# Tuning a nanobody against a SocA-like Panacea domain

The starting design was a 121-residue nanobody (VHH) that sat on a mostly helical surface of an antitoxin SocA-like Panacea domain-containing protein from Alphaproteobacteria. All structures and outcomes here came from computational prediction, with nothing measured at the bench.

Target sequence: MPNHKAVAIANEFLKLRADNTWPRQMYIQKLCHIANGWMLAVSGQPLIEEVPEAWDNGPVFRSIWKHIKEYGYRGQYNTLMDPDNQNVVEEQLTDDEKQVIKHVWDKYGHLSAAKLSQLTHEPNTPWEKAYFNKGRNSPLDLDDIKNHYIDLAMAGRAGV

Starting nanobody: DVQLQESGGGSVQAGGSLTLSCTASGLINLFHIMGWYRQAPGKERELIATILYSGRAKYKDSVQGRFIITRDNTGDNTKSTVTLQMNRLKPEDTAVYYCNTDDILTLEETWGQGTRVTVSS

Predicted starting complex, target first:
């Protein structure tokens, strides 16, 4: 079960979005967090190699934020390109990983920004625990993320 | 498109053990949770054990510690087999046992035909 760069997973959502308008970073960040959480729950392994941090506006993968700050979005679909070779940052995904990303996009990718904030900022979320117990910008606990999505799965409904 | 085949039911004396098996075939993916329900005569069907694709399991209190659910998945997403090992069986475990699969995102369910378990005192 490979762990992928957060930027590569962000690009999977940006490619599915397939839109030439300027992406909202926090929207992409939240989709990546949700996909990582579901992958943890259903497979037992993370999708993304880094742990997100509890920022004021939700969970953030720092490498995505840093890439956007330093290089911006590029190309027809406003993706995250490697500055050294001008290619979209991509990694080889398994069929299971592609399926998780596609299902997360289908379920969550058309929700409002307010709804995605609600899902990632609700009381008793892994973000809330990190933010209030450890402070601003602290890393989320991977076991908290995993258990949160396991609880959603076993309650008989996907997290919405 | 998912099809379930159950086996392993039968009769046993109290204190005995049985193993139930359920094979799900078709398009099985990471989001298919599987589990066992049972229905005793005159009672409602009740969920007794569930298991995620990862193998993480949850049990109803009345079977916790006596029943063990396990799951084996093929890597091509065409087959999953779930096994329920039932130990220290009691007469109140007498029921028809149903295998179930549920897509946790779409909420589509598939049910097995049921297999009877009888525990005599």
């Amino acid at each position: 079960m490979p762990n992928h760069k957060a930027v590569a997973i962000a690009n999977e959502f940006l490619k599915l979005r397939a839109d030439n308008t300027w992406p909202r970073q926090m929207y992409i960040q939240k989709l990546c967090h949700i996909a990582n959480g579901w992958m943890l729950a259903v497979s037992g392994q993370p999708l993304i190699e880094e742990v997100p941090e509890a920022w004021d506006n939700g969970p953030v993968f720092r490498s995505i934020w840093k890439h956007i700050k330093e290089y911006g979005y590029r190309g027809q679909y406003n993706t995250l390109m490697d500055p050294d070779n001008q290619n979209v940052v991509e990694e080889q995904l398994t069929d299971d990983e592609k399926q998780v990303i596609k299902h997360v996009w289908d379920k969550y990718g058309h929700l409002s920004a307010a709804k995605l904030s609600q899902l990632t900022h609700e009381p008793n979320t892994p973000w809330e625990k990190a933010y209030f117990n450890k402070g601003r910008n602290s890393p989320l606990d991977l076991d908290d993320i995993k258990n949160h999505y396991i609880d959603l799965a076993m309650a008989g409904r996907a997290g919405v | 498109d998912v099809q379930l085949q159950e086996s392993g039911g039968g009769s046993v004396q109290a204190g005995g053990s049985l193993t139930l098996s359920c094979t799900a075939s078709g398009l099985i993916n990471l989001f298919h949770i599987m589990g066992w329900y049972r229905q005793a005569p005159g009672k409602e069907r009740e969920l007794i054990a569930t298991i995620l694709y990862s193998g993480r399991a949850k049990y109803k209190d009345s079977v916790q510690g006596r029943f063990i659910i396990t799951r084996d998945n093929t890597g091509d997403n065409t087959k999953s087999t779930v096994t329920l090992q039932m130990n220290r069986l009691k007469p109140e475990d007498t029921a028809v046992y149903y295998c179930n699969t549920d897509d946790i995102l779409t909420l589509e369910e598939t049910w097995g035909q049921g297999t009877r378990v009888t525990v005599s005192s």

Numbering runs sequentially along each chain, rather than by an antibody scheme.

In CDR1, L30 and F31 lay against target V42, with F31 also reaching W38, V100 and H103, while I33 touched M154. CDR2 covered target I150 and M154, and its S54 made a backbone hydrogen bond with V42. In CDR3, I104 and L105 both leaned on target W38. Framework N77 hydrogen-bonded to target D96.

Each trial changed the nanobody and was compared with the reference, meaning the best design up to that point.

## 1. L30I

L30 in CDR1 rested on target V42 and D96. With isoleucine there, the design ranked far higher and became the reference.

I30 touched the same residues, so the contacts did not explain the gain. Isoleucine branches closer to the backbone, which may have improved the fit or steadied the loop.

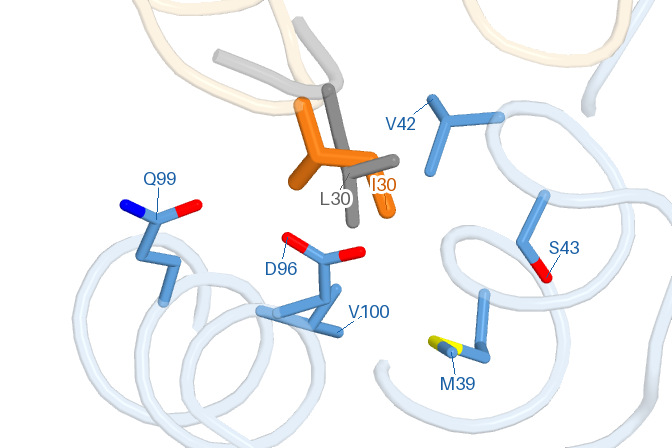
L30I near target V42, D96 and V100, with the old side chain gray, the new one orange and target residues blue. Dashes in these pictures mark polar contacts in a single prediction; some don't hold up in repeat predictions, and the text doesn't count them.

## 2. D102L

D102 in CDR3 formed a salt bridge with target R157. Replacing it with leucine was predicted to destabilize the complex greatly, and the reference stood.

L102 still lay against R157, which picked up hydrogen bonds from nanobody T50 and N100. However, I33 lost target M154, and D103 lost its hydrogen bond to target H103. The new neutral partners apparently could not make up for the charge pair.

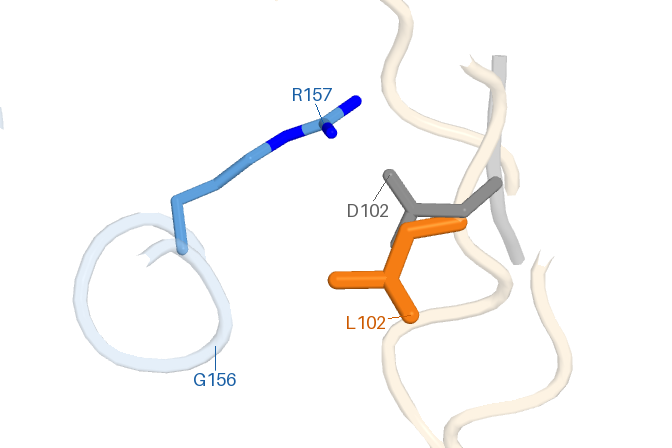
D102L beside target G156 and R157.

## 3. I33Y

I33 in CDR1, then touching target M154 and R157, became tyrosine. The variant was far inferior by the score and was dropped.

The model could not place it reliably on the target. A large aromatic ring may have been too much for a space that accommodated isoleucine.

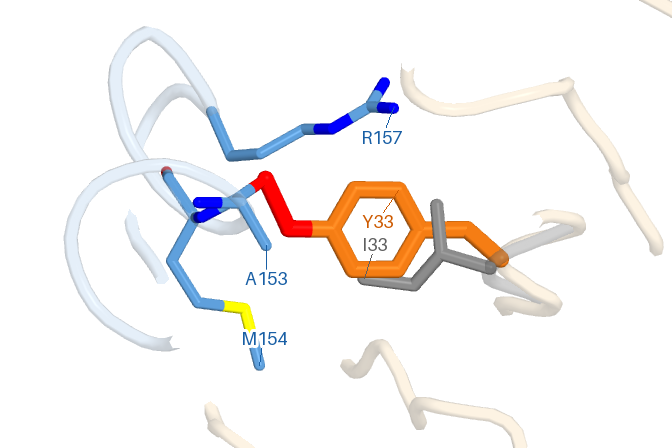
I33Y with target A153, M154 and R157.

## 4. Y53L

Y53 in CDR2 hydrogen-bonded to target D96. The leucine variant was expected to be a much weaker binder, leaving the reference in place.

No dependable binding geometry emerged. Leucine has no hydroxyl, and a purely greasy side chain may have been a poor neighbour for the acidic D96.

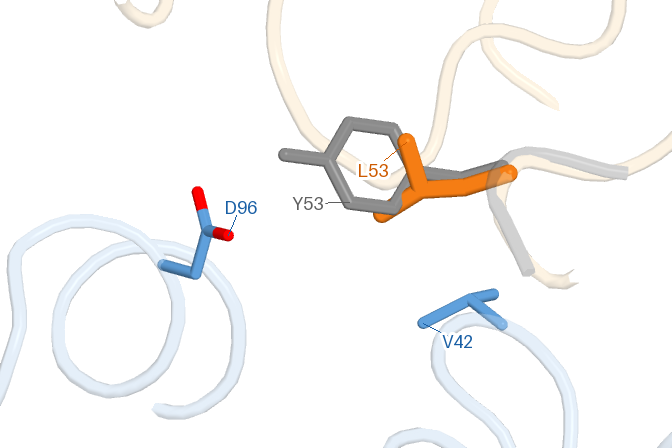
Y53L near target V42 and D96.

## 5. K58R and D103T

K58 in CDR2 contacted target M154 and V160, while D103 in CDR3 hydrogen-bonded to target H103. Changing them to arginine and threonine was predicted to diminish binding sharply, so neither was kept.

R58 retained M154 and gained a salt bridge with target D151, but T103 had no consistent partner. Nanobody F31 also traded target W38 for Q99. The lost hydrogen bond may have outweighed the new salt bridge, though the two changes could not be separated.

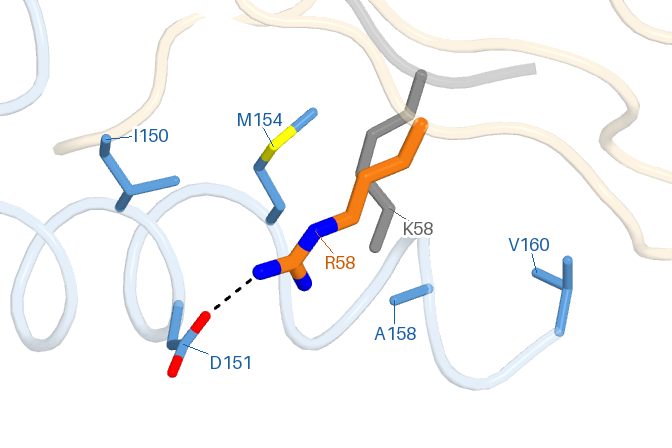
K58R among target I150, D151, M154 and V160.

## 6. I30N

I30, seated against target V42 and D96, was changed to asparagine. The design ranked far lower and was set aside.

Its placement on the target was uncertain. Asparagine is roughly similar in size but polar, which suggested that the hydrophobic contact with V42 mattered.

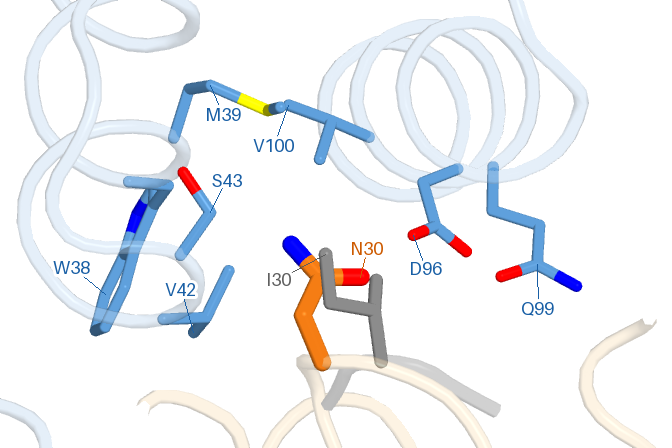
I30N laid onto the earlier design's pose, near target V42, D96 and V100.

## 7. I30R and I33V

In CDR1, I30 contacted target V42 and D96, and I33 contacted M154 and R157. With arginine at 30 and valine at 33, the variant was far inferior by the score, and the reference was retained.

The prediction yielded no trustworthy pose. Arginine could in principle pair with D96, but it may have suited V42 poorly. The shorter side chain at 33 could also have contributed.

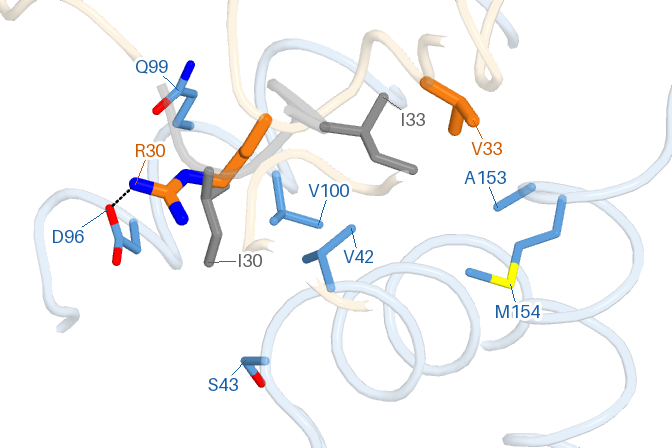
I30R and I33V with target V42, D96, A153 and M154.

## 8. I33V

Here valine alone replaced I33, the neighbour of target M154 and R157. This was predicted to destabilize the complex substantially and was not carried forward.

V33 kept R157 but no longer reached M154. Nanobody I30 gained target V100 and L52 gained A153, without rescuing the design. Since tyrosine had also fared badly, position 33 seemed sensitive to size in both directions.

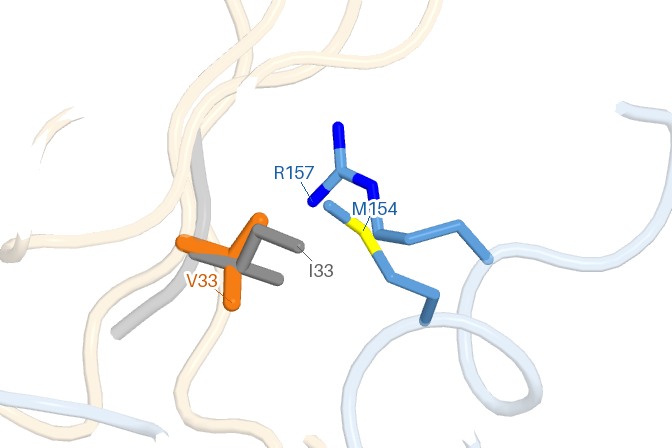
I33V next to target M154 and R157.

## 9. N29R and Y53V

N29 in CDR1 only grazed target Q99 and H103, while Y53 hydrogen-bonded to D96. Arginine at 29 with valine at 53 ranked far lower, and both were discarded.

The model found no convincing arrangement for the complex. Valine, like leucine earlier, put a nonpolar group near D96, which was a plausible cause, although an effect of R29 could not be excluded.

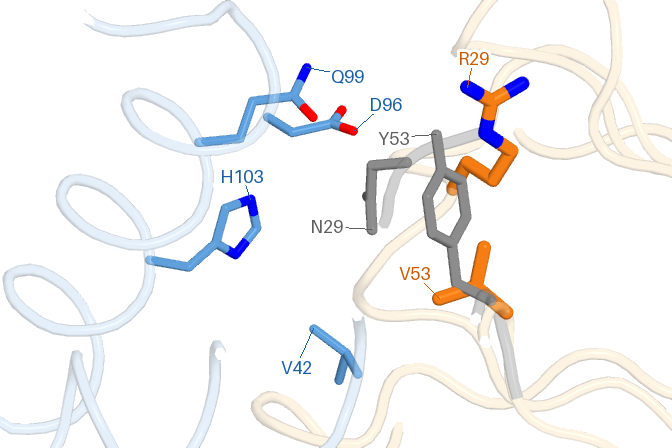
Y53V and N29R with target V42, D96, Q99 and H103.

## 10. I30D and D103T

I30 lay on target V42 and D96, and D103 bonded to target H103. The variant with aspartate at 30 and threonine at 103 was expected to be a much weaker binder and was not kept.

It could not be positioned with confidence. D30 would have brought a negative charge close to D96 while giving up hydrophobic packing, but the change at 103 may have shared the blame.

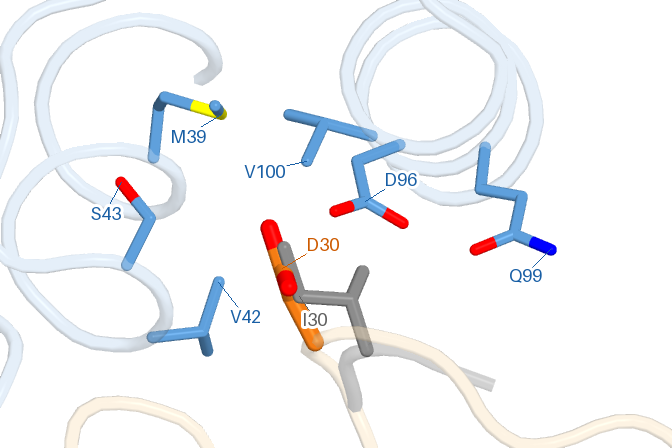
I30D laid onto the earlier design's pose, near target V42, D96 and V100.

## 11. F31L and Y53S

F31 in CDR1 spanned target W38, V42, V100 and H103, and Y53 hydrogen-bonded to D96. Changing them to leucine and serine was predicted to boost binding. This design, which still carried I30, became the reference.

L31 touched only V100 and H103, and S53 just brushed V42, so the shrunken contacts did not account for the gain. Smaller side chains may have let the loops settle better, but neither change was tested alone. The bond from Y53 to D96 was evidently dispensable in this combination. Small, polar serine may have been tolerated where leucine and valine were not.

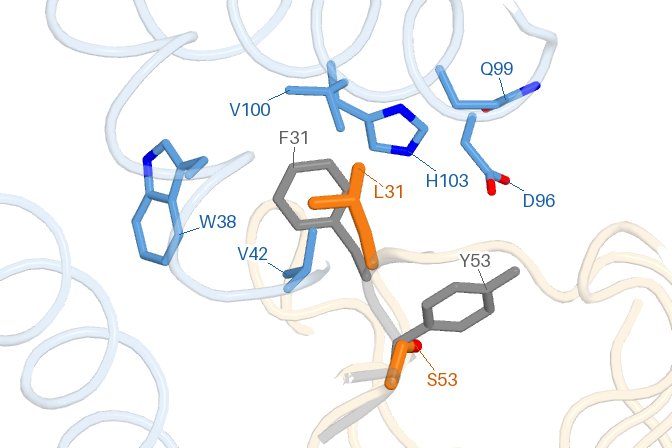
F31L and Y53S among target W38, V42, D96, V100 and H103.

## 12. R56F and I104T

R56 in CDR2 lay against target I150, and I104 in CDR3 against W38 and A153. With phenylalanine and threonine in their places, the design was far inferior by the score, and the reference held.

F56 added target M154 to its I150 contact and T104 kept both partners, but nanobody D103 lost its bond to target H103. Threonine may have been too small and polar for the W38 surface, though F56 could also have been responsible.

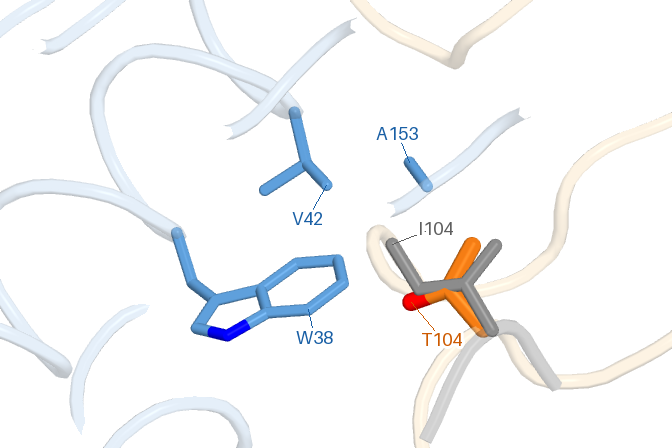
I104T with target W38, V42 and A153.

## 13. D102L

D102 still formed its salt bridge with target R157 when leucine was tried on the current reference. The variant ranked lower and was dropped.

L102 lay against target G156 and R157, and the bond from nanobody D103 to target H103 disappeared again. Losses in two backgrounds suggested that D102 both matched the arginine's charge and helped position the adjoining part of CDR3.

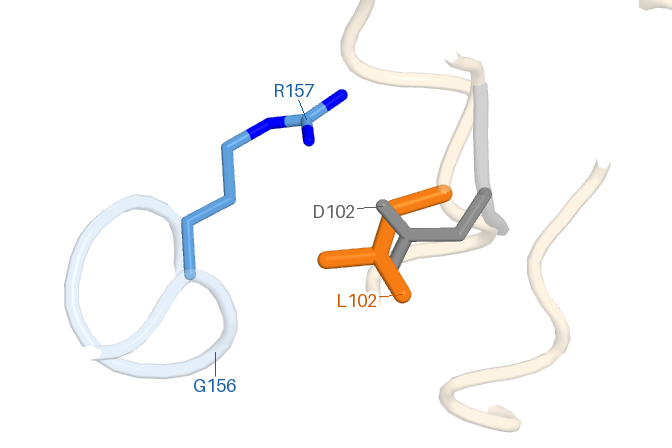
D102L alongside target G156 and R157.

## 14. I33A and L105S

In this reference, I33 touched only target R157. L105 in CDR3 nestled among target W38, H103, V104, K107 and Y108, with a backbone hydrogen bond to K107. Alanine at 33 with serine at 105 was predicted to diminish binding, so the reference stayed.

A33 kept R157, while S105 contacted only H103, forming a hydrogen bond. Nanobody N29 gained a bond to target Q99 and S54 packed against V42, but L31 lost V100 and D103 lost H103. Vacating the leucine's largely hydrophobic niche was a likely cost, though shortening residue 33 had hurt before too.

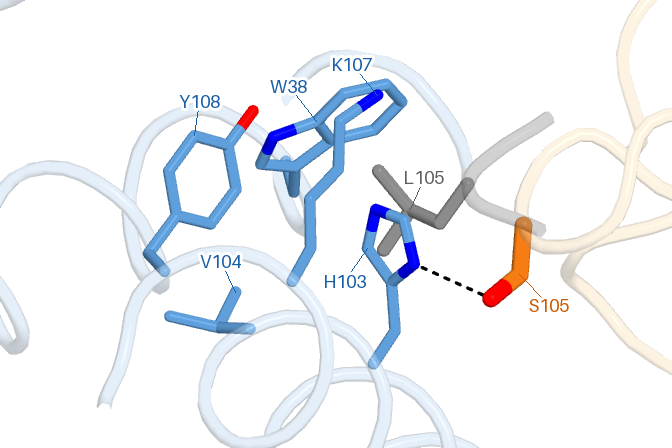
L105S among target W38, H103, V104, K107 and Y108.

## 15. I104L

I104, which bridged target W38 and A153, was changed to its isomer leucine. The result was expected to be a weaker binder and was not adopted.

L104 kept W38 but lost A153. Its neighbours suffered too: D103 lost its bond to target H103, and L105 lost both W38 and the backbone bond to K107. New contacts from nanobody L31, I33 and S54 did not compensate. Isoleucine's particular shape probably helped hold this stretch of CDR3 in place.

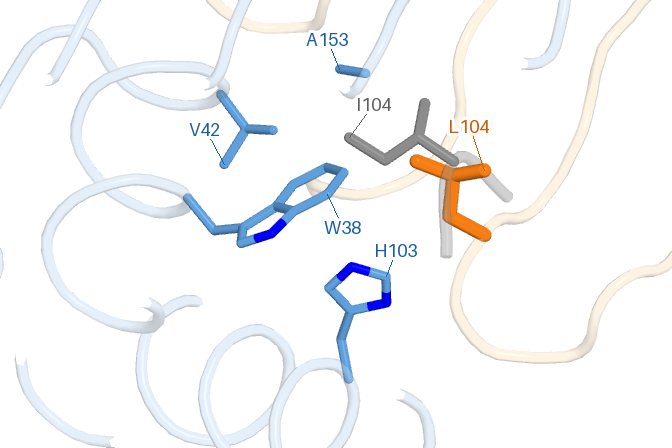
I104L near target W38, V42, H103 and A153.

## 16. T50Y and D103Y

T50 in CDR2 made only marginal contact with target M154 and R157, while D103 hydrogen-bonded to target H103. Tyrosine at both positions was predicted to destabilize the complex severely, and the reference was unchanged.

Y50 settled on M154, which nanobody K58 no longer touched, and Y103 rested against H103 without the aspartate's bond. Nanobody I104 gained a backbone bond to H103, while L31 reached target Q99 and I33 reached A153. Crowding near M154 or the loss of the aspartate might each have explained the drop.

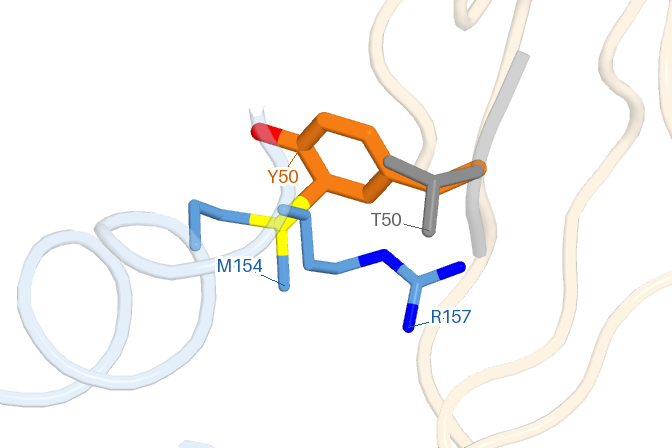
T50Y beside target M154 and R157.

## The best design and what the target wanted

The best design came from trial 11 and carried L30I, F31L and Y53S. It ranked far higher than the start, with a confidently predicted interface.

Final nanobody: DVQLQESGGGSVQAGGSLTLSCTASGLINILHIMGWYRQAPGKERELIATILSSGRAKYKDSVQGRFIITRDNTGDNTKSTVTLQMNRLKPEDTAVYYCNTDDILTLEETWGQGTRVTVSS

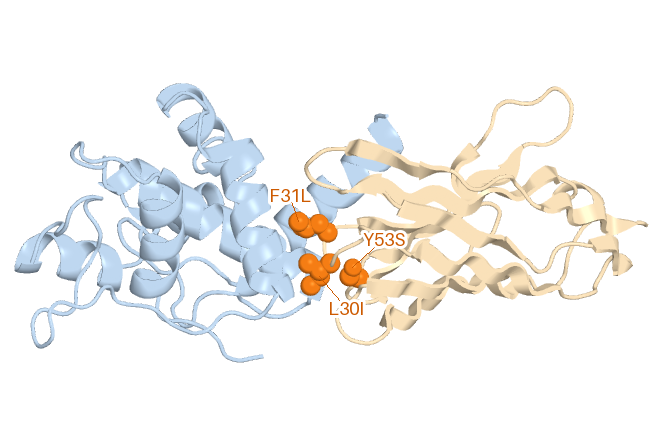
The whole final complex, with the target pale blue, the nanobody pale orange and side chains differing from the start as orange spheres.

The predictions favored closely fitting aliphatic side chains on the target's hydrophobic patches: I30 on V42, I33 against R157, I104 across W38 and A153, and L105 among W38, V104 and Y108. Shape mattered, since isoleucine outranked leucine at both 30 and 104. L31, on target V100 and H103, was supported only together with S53.

Among polar contacts, the predictions most clearly favored an acidic residue at 102 opposite target R157. The bond from D103 to target H103 was missing in many lower-ranked designs, though position 103 was never changed alone. The best design also retained L52, R56 and K58 over target I150 and M154, the S54 backbone bond to V42, and the N77 bond to D96.

The predictions argued against polar or charged residues at 30, larger or smaller ones at 33, leucine or valine at 53, and trading away the aspartate at 102. Extra contacts elsewhere did not make up for disturbing these positions.